The starting design is a nanobody that lies across helices, strands and loops of its target, a bacterial putative Se/S carrier protein-like domain-containing protein.

Target sequence: MTEYGVILFHTTSSVMRAEKLLTKADHTVKLIPTPRQFSSDCGIALRFDWSQYEQVKLVLDEARIETDAIHFLDTKRV

Starting design: QVQLQESGGGLVQAGGSLRLSCAASGSTSGIAIYGWYRQAPGKLRELVAAITNRGYTIYADSVKGRFTISRDNAKNTVYLQMNSLKAEDTAVYYCNAFSLTPRGEEDYWGQGTQVTVSS

Nothing here is measured: the structures are computed, and every verdict on binding rests on a predicted score for the interface. Residues are numbered sequentially along each chain, not by an antibody scheme.

The binder's CDR1 rests on target Leu31 and Pro33. CDR2 covers target Ile44 and reaches the helix bearing Thr12, Val15 and Met16. CDR3 sets Phe98 against target Ile32 and forms salt bridges with target Lys30 and Arg47. Each mutant alters the binder and is compared with its parent, the best design so far, called the incumbent.

## Mutant 1

Arginine 54 goes to histidine and aspartate 107 to glutamine. Arg54 hydrogen-bonds to the backbone of target Thr34, near the like-charged Arg36, while Asp107 pairs with target Lys30. The mutant ranks worse. No reliable pose emerges, so the loss of either interaction is only a possible cause.

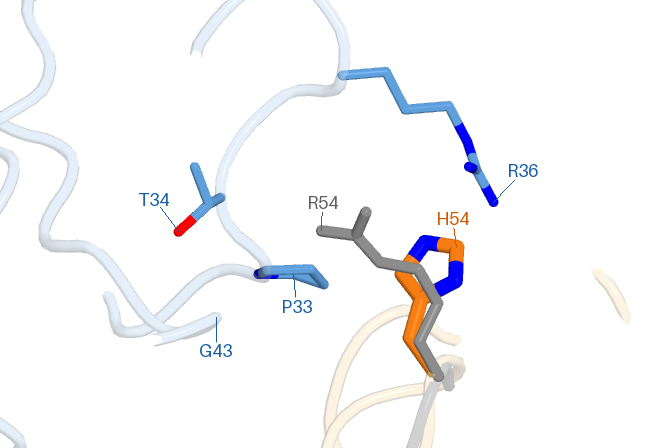
Arginine 54 to histidine, overlaid on the earlier pose near target Thr34 and Arg36, with the old side chain gray, the new one orange and target residues blue. These views use one predicted model apiece and draw its polar contacts as dashes; the text counts only contacts that most of the models share.

## Mutant 2

The changes are isoleucine 33 to tryptophan, phenylalanine 98 to tryptophan and glutamate 105 to glutamine. On the target, Ile33 touches Leu31, Phe98 meets Lys30, Ile32 and Arg47, and Glu105 engages Tyr4 and Arg47. The result is a predicted loss. Placement is uncertain, and either added bulk or lost charge could be responsible.

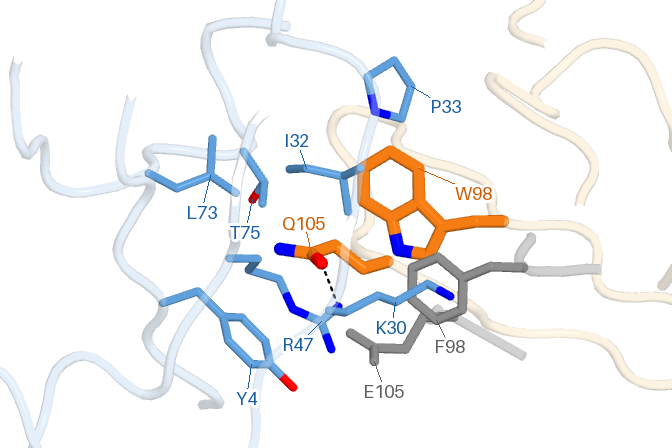
Phenylalanine 98 to tryptophan and glutamate 105 to glutamine, with target Tyr4, Lys30, Ile32 and Arg47.

## Mutant 3

Aspartate 107 to serine alters only the salt-bridge partner of target Lys30. This design is inferior by the score and has no dependable pose. Serine is short and neutral, which suggests that the charge pair matters.

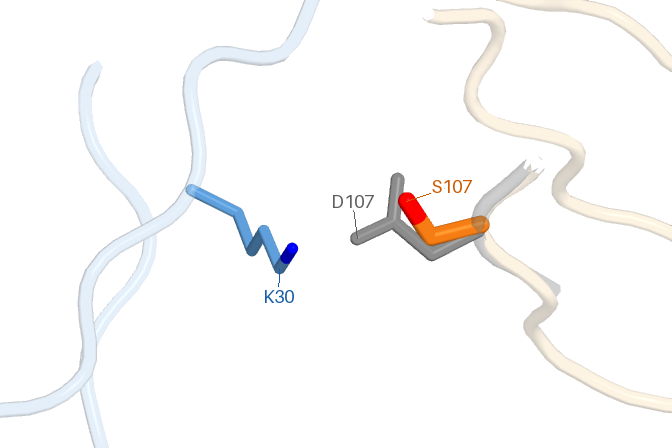
Aspartate 107 to serine, overlaid on the earlier pose beside target Lys30.

## Mutant 4

Asparagine 53 to aspartate comes with tyrosine 56 to phenylalanine. Asn53 grazes target Pro33, and Tyr56 lies against target Gly43 and Ile44. The predicted gain is large, and this becomes the incumbent.

Both new residues keep the old contacts. Elsewhere, binder Asn96 gains a hydrogen bond to target Lys30, and Phe98 leaves target Arg47. Shedding a hydroxyl may suit this nonpolar patch, but neither change can be credited separately.

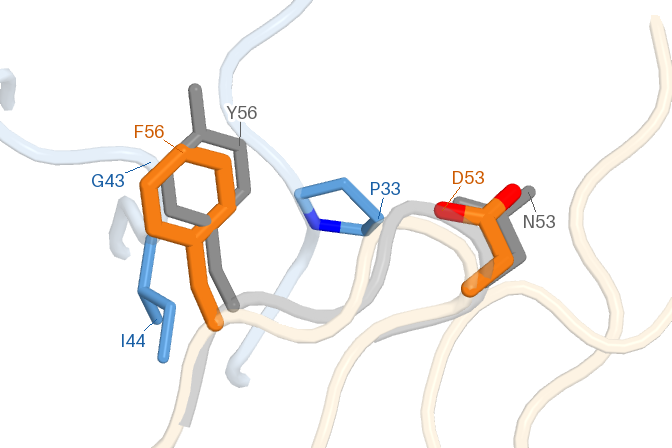
Tyrosine 56 to phenylalanine and asparagine 53 to aspartate, with target Pro33, Gly43 and Ile44.

## Mutant 5

Isoleucine 33, on target Leu31, goes to threonine. Isoleucine 58, nestled among target Thr12, Val15, Met16 and Ile44, goes to phenylalanine. The mutant is expected to be a much weaker binder. It cannot be placed reliably; the ring may crowd the helix, or threonine may be too polar for its neighbor.

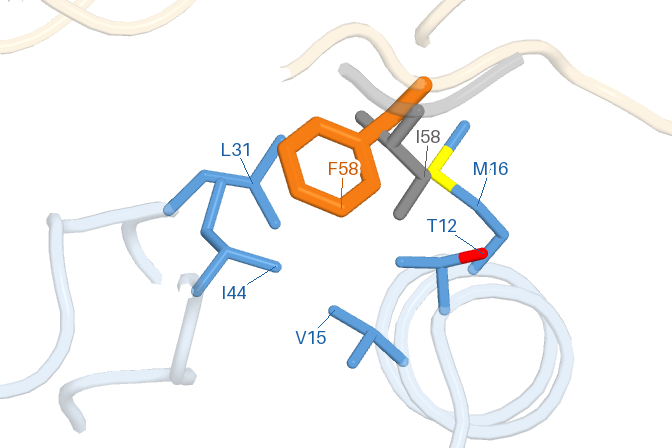
Isoleucine 58 to phenylalanine, with target Thr12, Val15, Met16 and Ile44.

## Mutant 6

Aspartate 53, at the edge of target Pro33, goes to tyrosine, as does phenylalanine 98, on target Lys30 and Ile32. The pair ranks far worse. Yet Tyr53 settles against target Pro33, Tyr98 hydrogen-bonds to target Arg47, and binder Ile33 gains contacts. Although the Asn96 bond to target Lys30 disappears, the contacts do not readily explain the result.

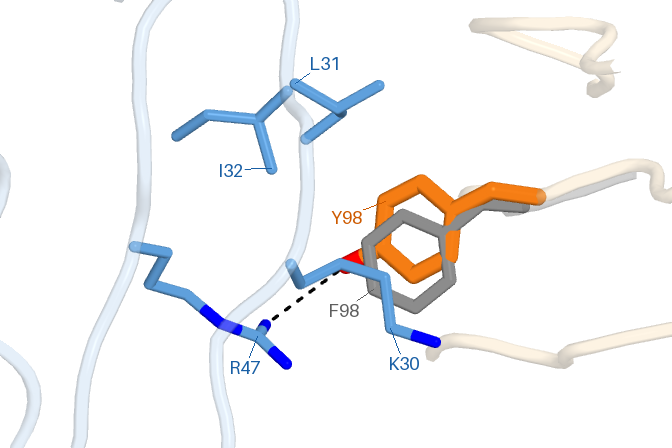
Phenylalanine 98 to tyrosine, with target Lys30, Ile32 and Arg47.

## Mutant 7

Isoleucine 33 to valine trims a side chain that touches target Leu31. The mutant is superior by the score and takes over as incumbent.

Val33 meets target Leu31, Ile32 and Pro33. Arg54 bonds to the target Thr34 backbone and Phe98 touches target Arg47, both as at the start, while Asn96 loses its bond to target Lys30. The smaller side chain probably lets the surfaces settle closer.

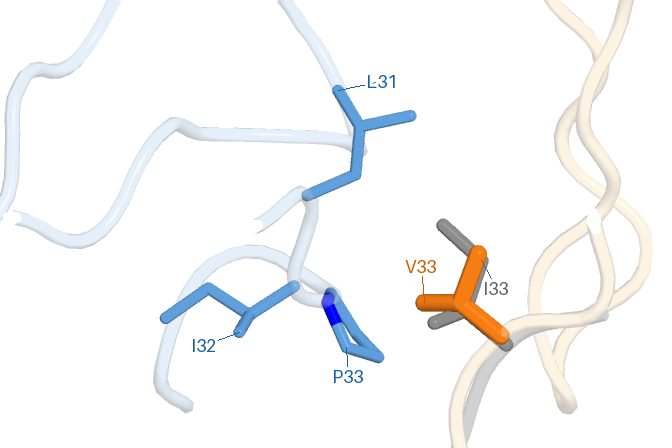
Isoleucine 33 to valine, with target Leu31, Ile32 and Pro33.

## Mutant 8

Threonine 52, lying against target Pro33 and Ile44, goes to asparagine. This brings a predicted loss. Asn52 keeps those contacts and hydrogen-bonds to the backbone of target Gly43, but Arg54 loses its bond to target Thr34. The trade may be unfavorable.

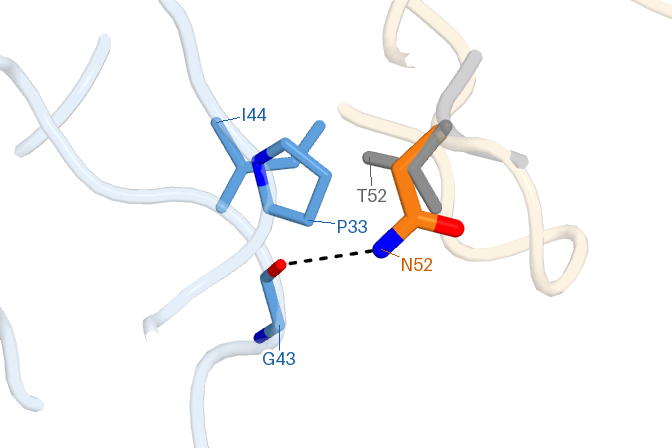
Threonine 52 to asparagine, with target Pro33, Gly43 and Ile44.

## Mutant 9

Isoleucine 58 to phenylalanine joins phenylalanine 98 to tyrosine and leucine 100 to phenylalanine. Ile58 sits against the target helix, and the other two share target Ile32. The design is far inferior by the score, with no trustworthy pose. Every replacement is larger, so crowding is plausible.

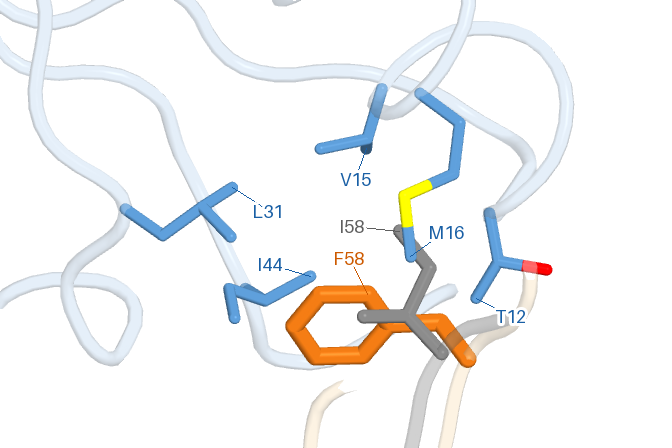
Isoleucine 58 to phenylalanine, among target Thr12, Val15, Met16, Leu31 and Ile44.

## Mutant 10

The changes are phenylalanine 56 to asparagine, leucine 100 to threonine and glycine 104 to asparagine. Phe56 now covers target Thr12, Cys42, Gly43 and Ile44, Leu100 touches target Ile32, and Gly104 has no lasting contact. A large predicted loss follows. Asn56 retains only target Gly43 and Ile44, and neither Thr100 nor Asn104 engages steadily. Reduced nonpolar contact is the likely cost.

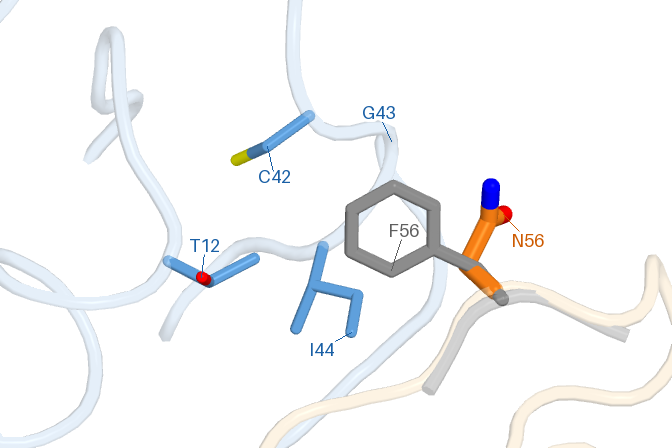
Phenylalanine 56 to asparagine, with target Thr12, Cys42, Gly43 and Ile44.

## Mutant 11

Valine 33 goes to proline, phenylalanine 56 to tyrosine and aspartate 107 to leucine. On the target, the old residues respectively meet Leu31 through Pro33, the Ile44 patch and Lys30. The mutant ranks far worse. Its pose is unresolved, but leucine cannot form a salt bridge, and proline or the restored hydroxyl may add to the cost.

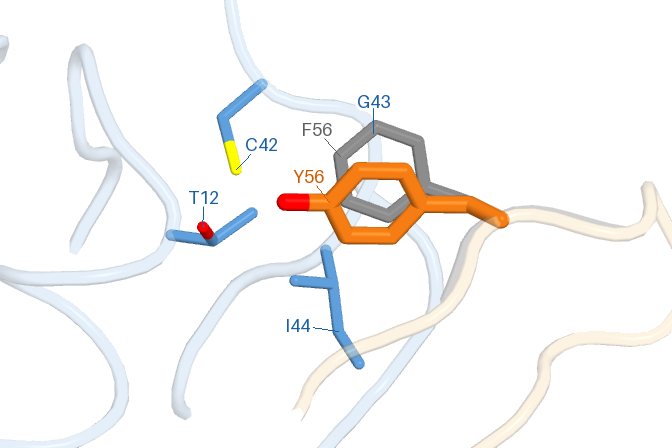
Phenylalanine 56 to tyrosine, overlaid on the earlier pose near target Thr12, Cys42, Gly43 and Ile44.

## Mutant 12

Arginine 54 to histidine accompanies isoleucine 58 to asparagine and tyrosine 59 to leucine. Arg54 contacts target Thr34 and Arg36, Ile58 spans the target helix and Ile44, and Tyr59 brushes target Met16. A much weaker binder is expected. Without a credible pose the cause is uncertain, though polar Asn58 seems ill suited to so hydrophobic a site.

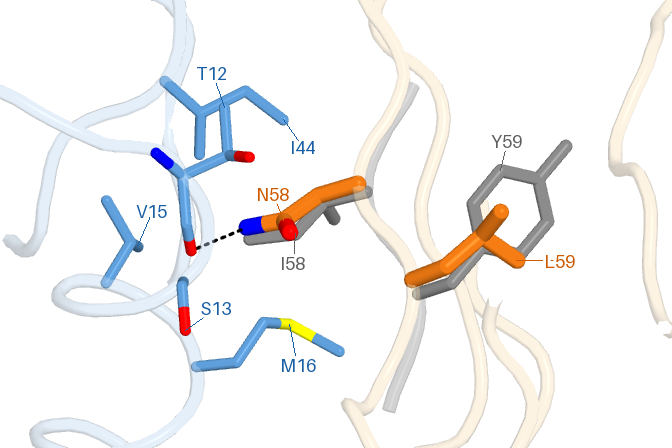
Isoleucine 58 to asparagine and tyrosine 59 to leucine, with target Thr12, Val15, Met16 and Ile44.

## Mutant 13

Threonine 52 to asparagine returns, with leucine 100 to methionine and glutamate 105 to aspartate. On the target, Thr52 touches Pro33 and Ile44, Leu100 touches Ile32, and Glu105 bonds to Tyr4 and pairs with Arg47. The mutant ranks better, and all three changes pass into the incumbent.

Asn52 again bonds to the target Gly43 backbone, but this time Arg54 keeps its own hydrogen bond. Met100 stays on target Ile32, and Asp105 holds the salt bridge while giving up target Tyr4. Since Asn52 alone is a predicted loss, the gain presumably depends on one or both CDR3 changes.

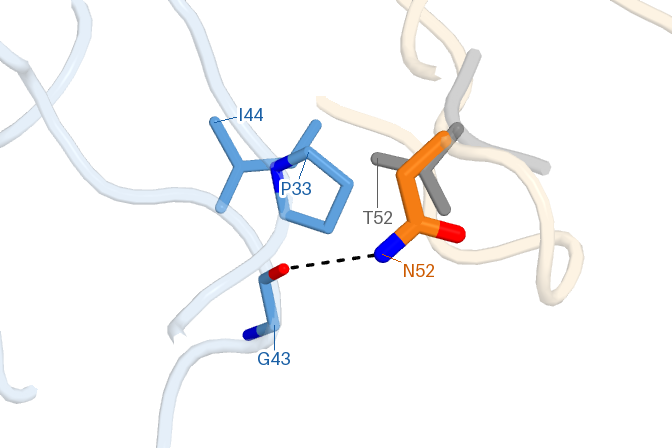
Threonine 52 to asparagine, beside target Pro33, Gly43 and Ile44.

## Mutant 14

Threonine 57, skimming target Thr12, goes to valine, and phenylalanine 98, against target Lys30, Ile32 and Arg47, goes to serine. The predicted loss is large. No firm pose results; removing the ring probably leaves a gap over the target strands.

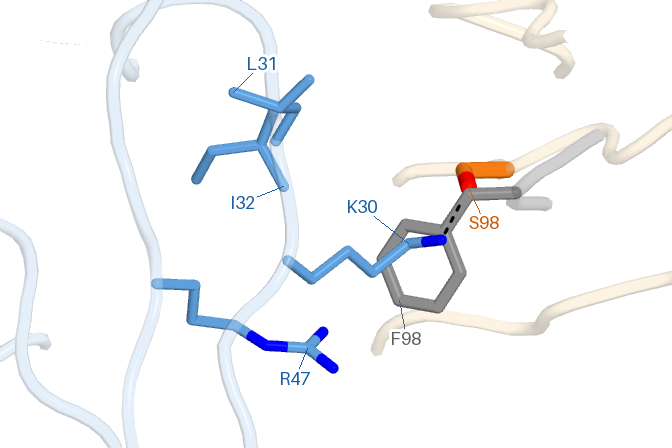
Phenylalanine 98 to serine, with target Lys30, Ile32 and Arg47.

## Mutant 15

Aspartate 105, the partner of target Arg47, goes to asparagine. By the score, the mutant is far inferior. Asn105 scarcely reaches the arginine, and added contact between Asp107 and target Lys30 does not compensate. Because the side chain keeps nearly the same size, the result points to charge.

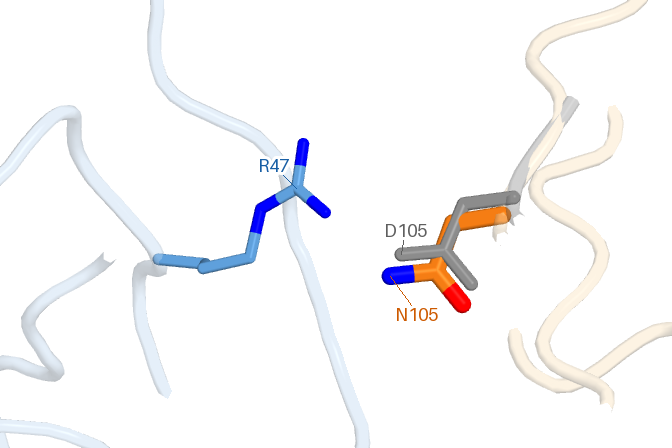
Aspartate 105 to asparagine, with target Arg47.

## Mutant 16

Isoleucine 51, in marginal contact with target Ile44, goes to leucine. The design ranks worse. Leu51 has no persistent target contact, and Ile58 loses touch with target Val15, so position 51 may help hold CDR2 in shape.

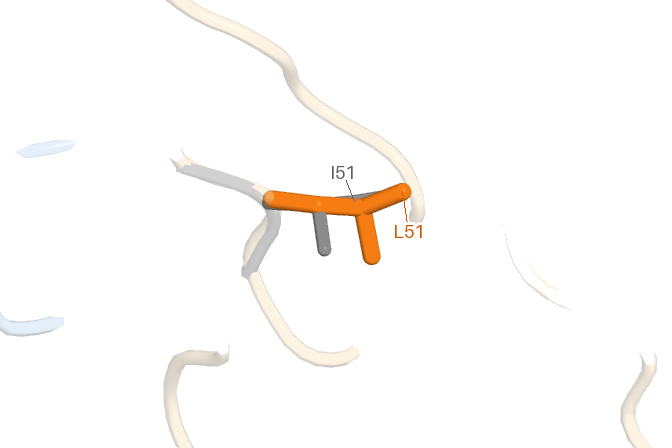
Isoleucine 51 to leucine, with no target residue near enough to draw.

## Mutant 17

The changes are alanine 32 to asparagine, arginine 54 to glycine and threonine 57 to tryptophan. On the target, Ala32 touches Pro33, Arg54 meets Thr34 and Arg36, and Thr57 grazes Thr12. This is expected to be a weaker binder. Asn32 and Trp57 keep the old contacts while Gly54 makes no steady ones, so the missing arginine is the likeliest cause.

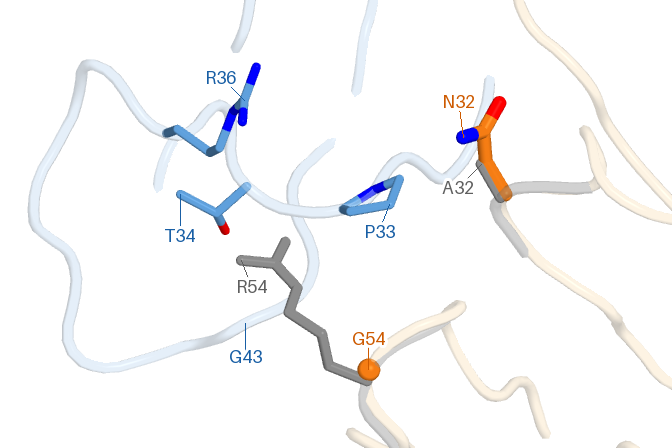
Arginine 54 to glycine and alanine 32 to asparagine, with target Pro33, Thr34 and Arg36.

## Mutant 18

Valine 33 to leucine comes with phenylalanine 98 to leucine and methionine 100 to phenylalanine. All three old residues lie on or around target Ile32. The mutant ranks far worse and cannot be positioned with confidence. The replacements remain hydrophobic, which suggests that shape matters here too.

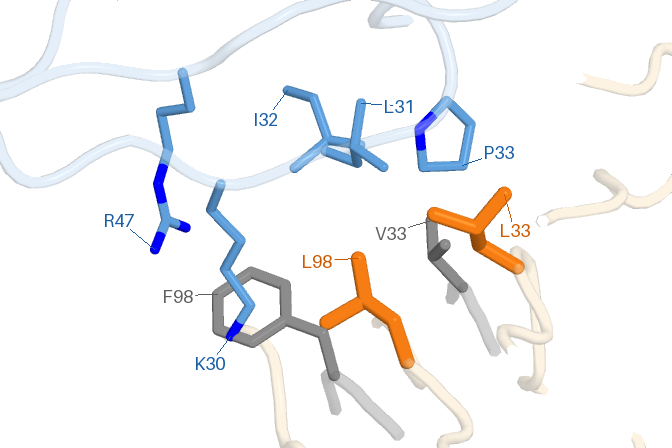
Phenylalanine 98 to leucine and valine 33 to leucine, with target Lys30 through Pro33 and Arg47.

## The final design and its target

The best design is mutant 13, which ranks far better than the start. It carries Val33, Asn52, Asp53, Phe56, Met100 and Asp105, and its interface is predicted with confidence.

Final sequence: QVQLQESGGGLVQAGGSLRLSCAASGSTSGIAVYGWYRQAPGKLRELVAAINDRGFTIYADSVKGRFTISRDNAKNTVYLQMNSLKAEDTAVYYCNAFSMTPRGDEDYWGQGTQVTVSS

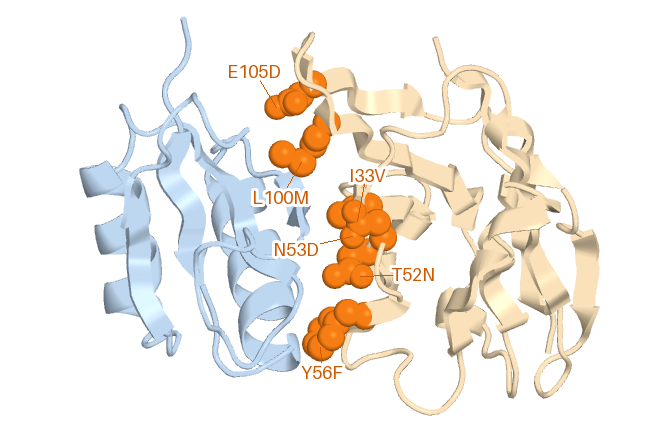
The final complex, with the target pale blue, the binder pale orange and side chains that differ from the start as orange spheres.

The predictions favor a closely fitted nonpolar center. On the binder, that means a small valine at 33 over target Leu31 through Pro33, phenylalanine at 56 by target Cys42 through Ile44, and isoleucine at 58 against the helix. Phe98 and a flexible hydrophobic residue at 100 cover target Ile32. Framework Leu47, never varied, adds contact with target Met16, Glu19 and Leu31.

Around this center they favor acidic residues at binder positions 105 and 107, facing target Arg47 and Lys30, each supported by a single change. Arg54 appears worth keeping for its backbone hydrogen bond despite nearby target Arg36, whereas Asn52 is favored only in combination.

The predictions argue against neutralizing either acid or swapping Ile51 for leucine. Less directly, since the changes come in groups, they disfavor enlarging position 33, putting a small polar residue at 56, and replacing Ile58 or Phe98. An added hydrogen bond does not by itself bring a predicted gain.